Researcher: A loop phenylalanine stands out at this site on the BspA family leucine-rich repeat surface protein of Campylobacter concisus.

The target sequence is: MVIFTPKTKKDLENLVVNPDINLVEIDVTNITDMSFLFKDSKRENFDGIEEWNVSNVIDMKEIFYGCQNFNQDISLWDVSKVKDMTNAFAFTNFNQDLSSWKLDSIEKIVNADPFLGNSSMKQEFKPSPFNKAGFSSNNINKL

The starting nanobody is: EVQLVESGGGLVQAGGSLRLSCVASGIIIEDYTMAWYRQPPGNERDWVATIREEHTAYADSVKGRFTVSRDNAKNTLYLQMNSLEPEDTATYYCWDKDNAIWGQGTLVTVSS

A model of the two together, with the target as the first chain:
Amino acid sequence: MVIFTPKTKKDLENLVVNPDINLVEIDVTNITDMSFLFKDSKRENFDGIEEWNVSNVIDMKEIFYGCQNFNQDISLWDVSKVKDMTNAFAFTNFNQDLSSWKLDSIEKIVNADPFLGNSSMKQEFKPSPFNKAGFSSNNINKL
Amino acid sequence: EVQLVESGGGLVQAGGSLRLSCVASGIIIEDYTMAWYRQPPGNERDWVATIREEHTAYADSVKGRFTVSRDNAKNTLYLQMNSLEPEDTATYYCWDKDNAIWGQGTLVTVSS
């Protein structure tokens, strides 16, 4: 049940800051930039975000950074056009299986751990290339 | 040139407290991801705590006992260590994750 079809990042930002708007009501297909969208959000209910069509999104830098309540199963998101996922789940308790994600367009890898400061995320749930040794938020490896 | 200089280590009895400092030069620590690591004698370096902006994260072994913070006016990172245990004995290192720069370390010895 879609009610809103934002055309710009700013319009999308104005919708998601309103906790009374159910995220399933938002059609995000026109959006290519979701950087910082839920950064430090206190939103408690993320139901419906699983249904978002993110297949045109290029930038997810810090999309859920510091978002302590976010743990929705977004494993079915098409993230194949995303170029930057730096700190996307940083300082969250997010722990869903993203190992099936295909990050075919990713450009930012060095110093770009999506899971910085997230001790809840299982290593086997992380997608390539962020599932390699040395990307764990809890370890420094001699590489 | 980026430099990180740790201080505040020493000998303390179990149950005691210490505050470690890491003074940075060549960077403004407020803008960066900073961390504390420790190396127990004869072991690998272990992550202790990370701070970025207003967010902190801790290893399970130190949660509730250790607090990472910073003083931006002094460009200094802190590690407040309370309820110290002999297992906390280690050389403690300050780490600038974004620039991959380590400090020289400060030794903490916790006696039983």

How do they meet?

Modeller: Every structure and outcome here is computed, and none comes from an assay. Numbering runs sequentially along each chain, without an antibody scheme. The binder's CDR2 residues Thr50, Arg52, His55 and Ala57 gather around that phenylalanine, target Phe91. Binder Thr33 in CDR1 and Lys97 in CDR3 rest on target Leu116, while binder Tyr37, Trp95 and Trp102 meet target Ile140. Each round starts from the best design so far, the template.

Researcher: Is binder Arg52 to Gly a gain-of-affinity swap?

Modeller: No, it reduces predicted affinity. Arginine forms a salt bridge with target Glu62 and lies against Tyr65 and Phe91. Glycine has no side chain to do either, which may explain the loss, though the variant has no reliable pose to inspect.

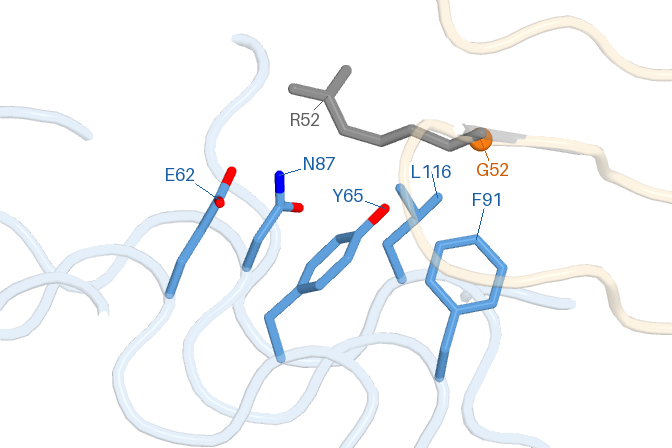
Binder Arg52 to Gly is laid onto the earlier pose near target Glu62, Tyr65 and Phe91, with the old side chain gray, the new residue orange and target residues blue. Throughout, dashed lines are the polar contacts of just the one model drawn; the text follows the consensus of the predictions, so the two can differ.

Researcher: Does Arg52 to Gly together with Lys97 to Gln outperform the template?

Modeller: Yes, it is predicted to bind far better, and becomes the template. Where lysine simply rests on target Leu116, glutamine also hydrogen-bonds to Asn87 and makes a backbone hydrogen bond with Asn111. The pose shifts: Gly52 only grazes target Tyr65 and Phe91, binder Glu53 loses its salt bridge to target Lys39, and binder Trp47 moves from target Asn138 to Gly117. Since Gly52 alone hurts, Gln97 makes the difference here, but whether it needs the glycine is unknown.

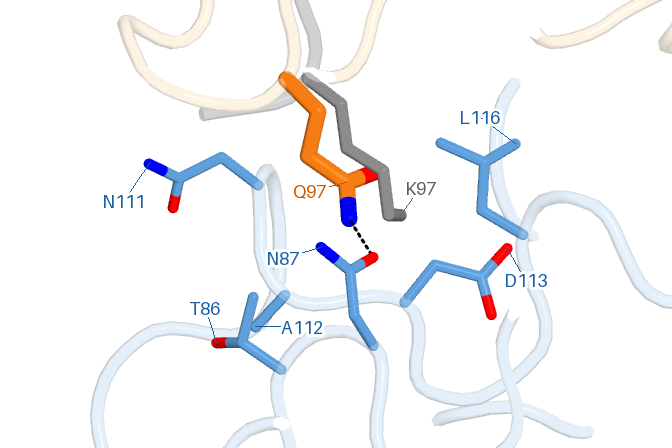
Binder Lys97 to Gln appears near target Asn87, Asn111 and Leu116, with the old binder laid onto the new pose.

Researcher: With Ile51 to Met and Thr56 to Leu, does the binder retain less affinity?

Modeller: Yes, far less in the prediction. Both original CDR2 residues only brush target Phe91, and the variant has no dependable pose, so the contacts don't explain the drop or single out either swap.

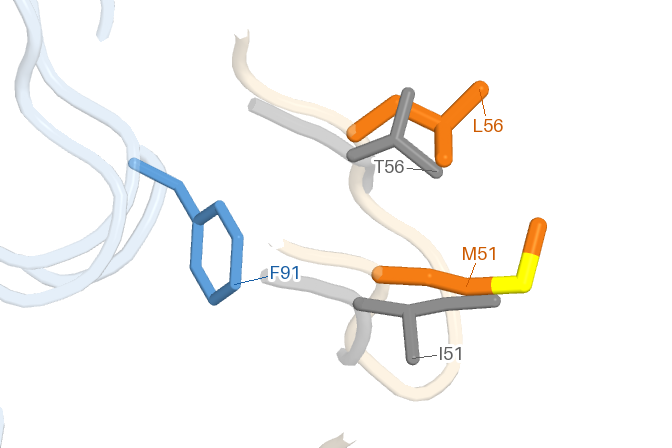
Binder Ile51 to Met and Thr56 to Leu are shown with target Phe91.

Researcher: Does Thr50 to Met gain affinity?

Modeller: No, modelled affinity falls. Either side chain sits against target Phe91, Leu116 and Gly117, but the neighbours rearrange. Binder Thr33 gains a hydrogen bond to target Tyr65, binder His55 loses contact with that ring, and binder Trp47 trades target Ser119 for Leu116. Methionine may be too long for this space, and the template keeps threonine.

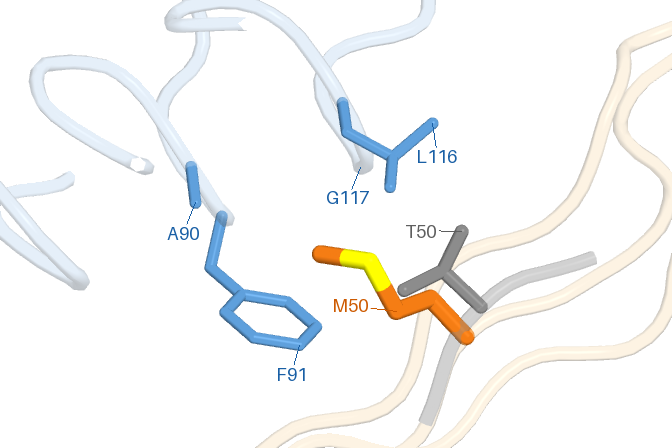
Binder Thr50 to Met is shown beside target Ala90, Phe91, Leu116 and Gly117.

Researcher: Does the Thr33 to Met variant outperform the template?

Modeller: Yes, it is expected to bind better, and the swap is carried forward. Threonine at this CDR1 position touches only target Leu116, whereas methionine also reaches Asn87 and Phe91. A flexible, nonpolar chain spanning both hydrophobic residues plausibly buries more surface, outweighing a lost contact between binder Tyr37 and target Ser136.

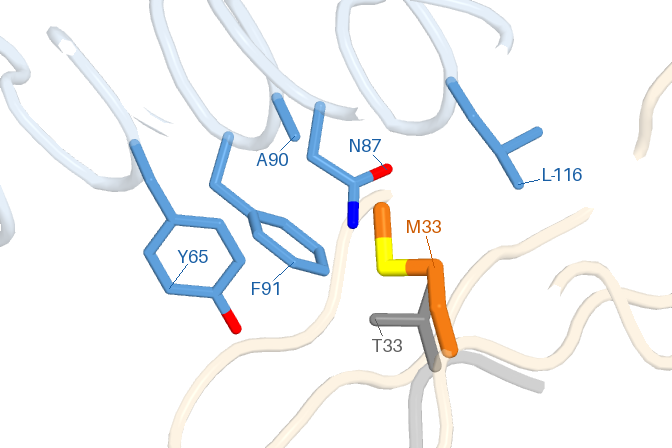
Binder Thr33 to Met is shown among target Asn87, Phe91 and Leu116.

Researcher: Does Thr50 to Val leave the binder with less affinity?

Modeller: No, it is predicted to hold more, so Val50 joins the template. It touches the same target residues, Phe91, Leu116 and Gly117. Binder Trp47 picks up target Leu116 and Asn118, while binder Gln97 lets go of Leu116. Valine keeps threonine's branched shape but has a methyl in place of the hydroxyl, which probably suits this greasy patch without methionine's length.

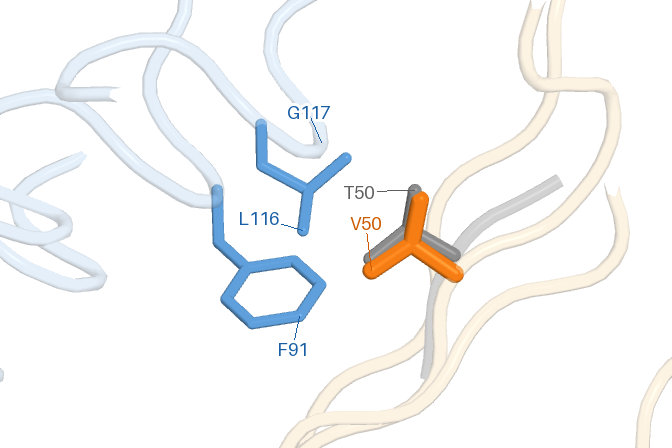
Binder Thr50 to Val is shown facing target Phe91, Leu116 and Gly117.

Researcher: Is Val50 to Thr with Gln97 to Tyr a gain in affinity?

Modeller: No, computed affinity drops sharply, and no trustworthy pose emerges. The pair undoes the favorable valine and removes the amide that bonds to target Asn87. Both may cost something, but this round cannot apportion the loss.

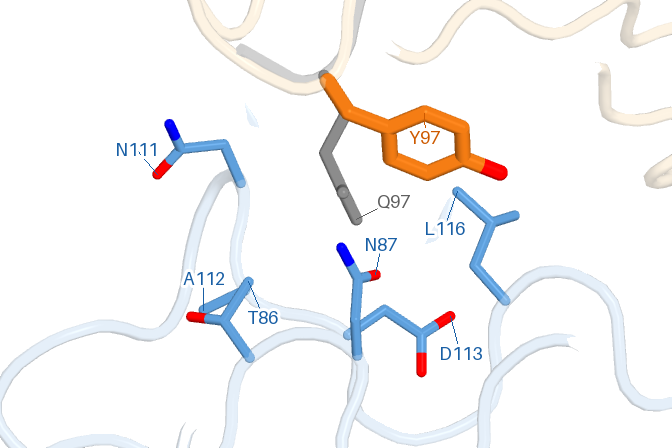
Binder Gln97 to Tyr is laid onto the earlier pose near target Asn87, Asn111 and Leu116.

Researcher: Does His55 to Lys with Asp98 to Glu beat the template?

Modeller: No, they are predicted to perform alike, and the template stays. Histidine's hydrogen bond to target Asp40 becomes a salt bridge, and lysine still lies along Tyr65 and Phe91, adding Gly66. In CDR3, either acid at binder position 98 hardly reaches target Asn111. Some packing appears elsewhere too, yet nothing improves overall, perhaps because pulling water off the charges offsets the salt bridge.

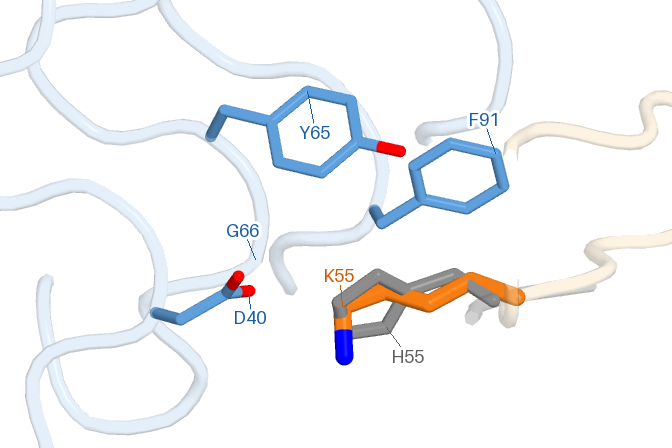
Binder His55 to Lys is shown with target Asp40, Tyr65, Gly66 and Phe91.

Researcher: Does the Val50 to Tyr variant retain less affinity?

Modeller: Yes, much less, as modelled. Tyrosine keeps target Phe91 and Leu116 but loses Gly117, and binder Trp47 comes away from target Leu116, Gly117 and Asn118. The large ring seems to crowd out its framework neighbour, and new contacts from binder Trp95 and Gln97 do not compensate.

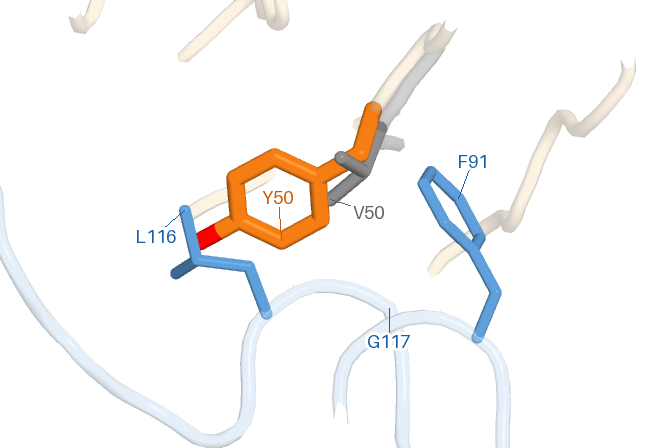
Binder Val50 to Tyr is shown against target Phe91, Leu116 and Gly117.

Researcher: Is Gln97 to Tyr on its own a gain-of-affinity swap?

Modeller: No, it greatly reduces predicted affinity. Tyrosine leans on target Leu116 but gives up the hydrogen bonds with Asn87 and Asn111. Binder Met33 gains target Tyr65, yet the added packing appears a poor substitute for those polar links.

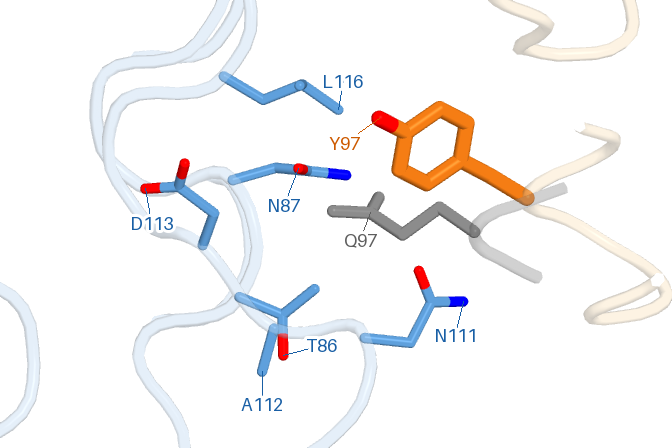
Binder Gln97 to Tyr is shown near target Asn87, Asn111, Asp113 and Leu116.

Researcher: Does Ala57 to Leu outperform the template?

Modeller: No, it is expected to underperform by a wide margin. Leucine keeps alanine's contacts with target Phe91 and Gly117 and extends to Asn118 and Ser119, while binder Gln97 gains a hydrogen bond to the backbone of target Asp113. However, binder Trp47 loses target Gly117 and Asn118. As with Tyr50, extra bulk may displace the tryptophan, so touching more of the target need not help.

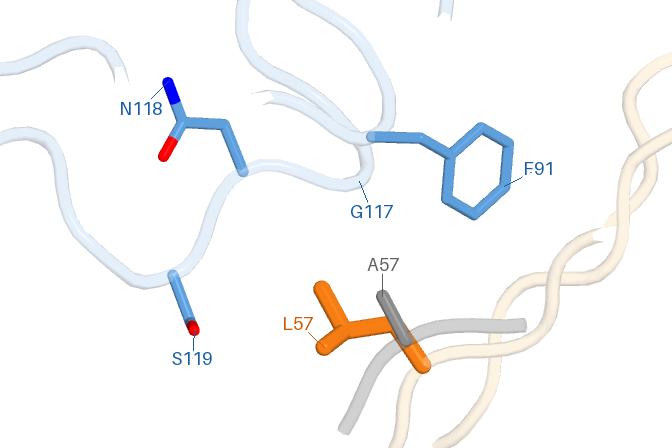
Binder Ala57 to Leu is shown beside target Phe91, Gly117, Asn118 and Ser119.

Researcher: Does Thr56 to Val retain less affinity?

Modeller: No, predicted affinity is about the same, and threonine stays. Either residue only skims target Phe91. The hydroxyl-to-methyl change that helps at binder position 50 probably has little surface to bury here.

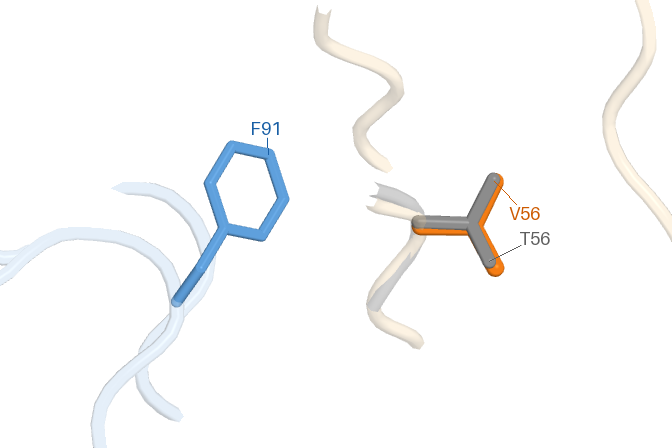
Binder Thr56 to Val is shown near target Phe91.

Researcher: Do His55 to Phe and Asp98 to Tyr together raise affinity?

Modeller: No, computed affinity falls steeply, with no credible pose. Phenylalanine cannot make histidine's hydrogen bond to target Asp40, which is one possible cause. But tyrosine also adds bulk where Asp98 just brushes target Asn111, and the two effects cannot be separated.

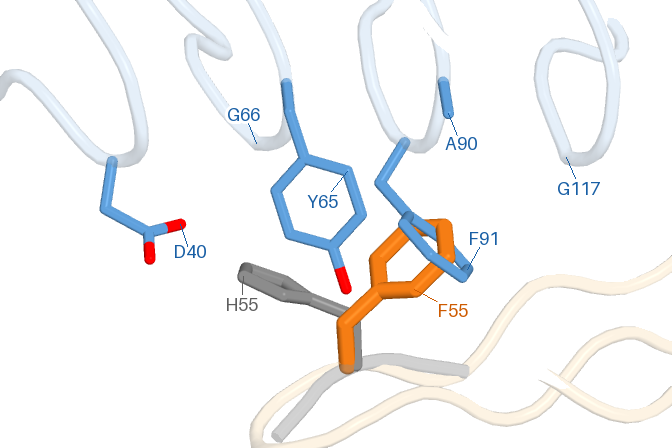
Binder His55 to Phe is laid onto the earlier pose beside target Asp40, Tyr65 and Phe91.

Researcher: Does Val50 to Glu with Gly52 to Ile bind better than the template?

Modeller: No, it is predicted to do far worse, and its placement is uncertain. Glutamate would put a charge where valine meets target Phe91 and Leu116, and isoleucine would add bulk beside target Tyr65 and Phe91. Either could be responsible.

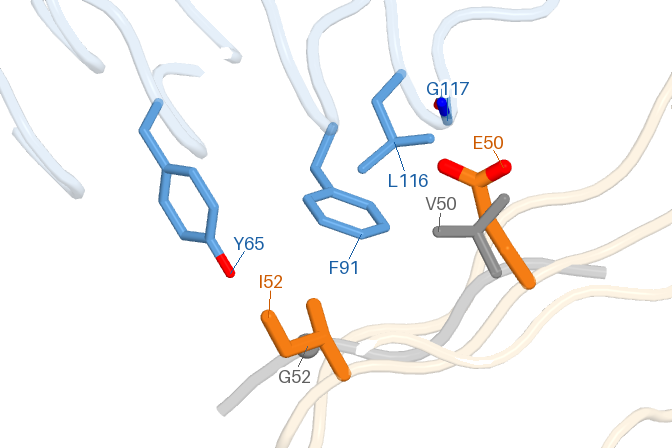
Binder Val50 to Glu and Gly52 to Ile are shown with target Tyr65, Phe91, Leu116 and Gly117.

Researcher: Does Val50 to Ser retain less affinity?

Modeller: Yes, modelled affinity is far lower. Serine reaches target Phe91 but neither Leu116 nor Gly117. Binder Trp47 also loses target Asn118, though binder Asp98 gains a backbone hydrogen bond with target Asn111. Serine is probably too small and polar to fill valine's place.

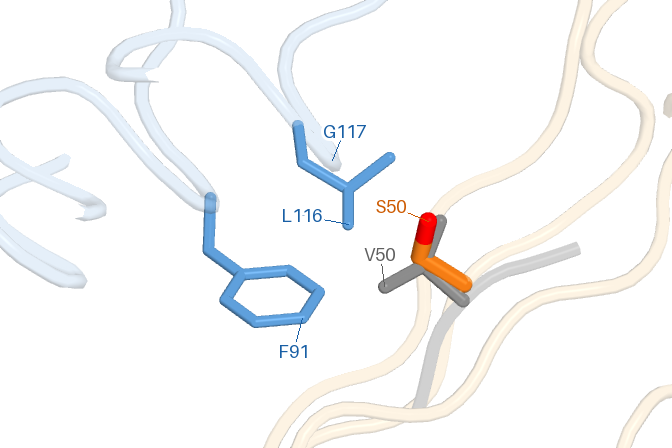
Binder Val50 to Ser is shown next to target Phe91, Leu116 and Gly117.

Researcher: Is Gln97 to Phe a gain-of-affinity swap?

Modeller: No, it brings a large predicted loss. The ring lies against target Asn87, Asn111 and Leu116, but glutamine's hydrogen bonds vanish, and binder Ala100 leaves target Asn111. Together with tyrosine, this suggests that the position depends on hydrogen bonding more than on bulk.

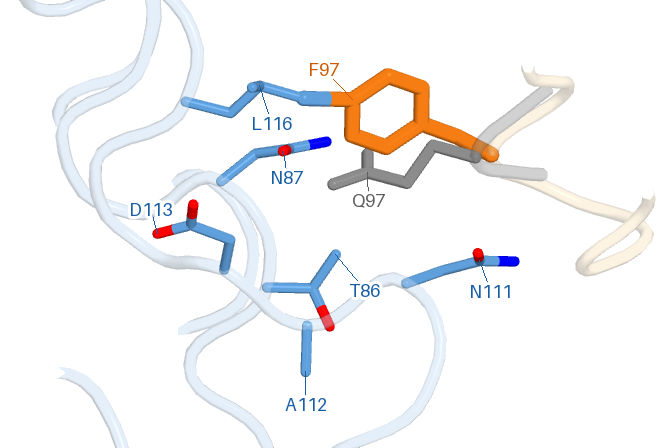
Binder Gln97 to Phe is shown among target Asn87, Asn111 and Leu116.

Researcher: Which design is best overall?

Modeller: The one carrying Thr33 to Met, Thr50 to Val, Arg52 to Gly and Lys97 to Gln. It is predicted to bind far better than the start, and its interface is modelled with confidence.

Its sequence is: EVQLVESGGGLVQAGGSLRLSCVASGIIIEDYMMAWYRQPPGNERDWVAVIGEEHTAYADSVKGRFTVSRDNAKNTLYLQMNSLEPEDTATYYCWDQDNAIWGQGTLVTVSS

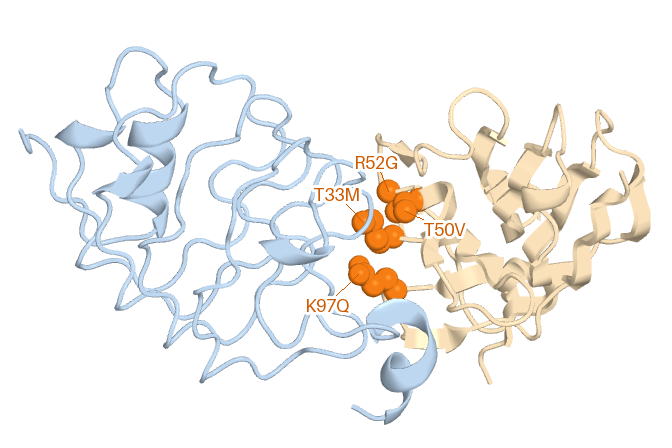
The whole final complex shows the target in pale blue and the binder in pale orange, with side chains that differ from the start as orange spheres.

Researcher: What does this target want from a binder?

Modeller: The predictions favor closely fitted nonpolar cover for target Phe91 and Leu116: a long, flexible methionine at binder position 33, a compact, branched valine at 50 and a small alanine at 57. That appears to leave binder Trp47 room to lie along target Leu116 through Ser119, while other framework residues meet target Ser136, Ser137, Asn138 and Ile140.

Around that core they favor polar partners: binder Gln97 for target Asn87 and Asn111, and a hydrogen-bond donor at binder position 55, histidine or possibly lysine, for target Asp40. Binder Gly52 is supported only alongside Gln97. They disfavor aromatic rings at 97, long, bulky or very small side chains at 50, and leucine's bulk at 57. Charge at 50, phenylalanine at 55 and larger residues at 52 or 56 merit caution, though the evidence against them comes from paired swaps.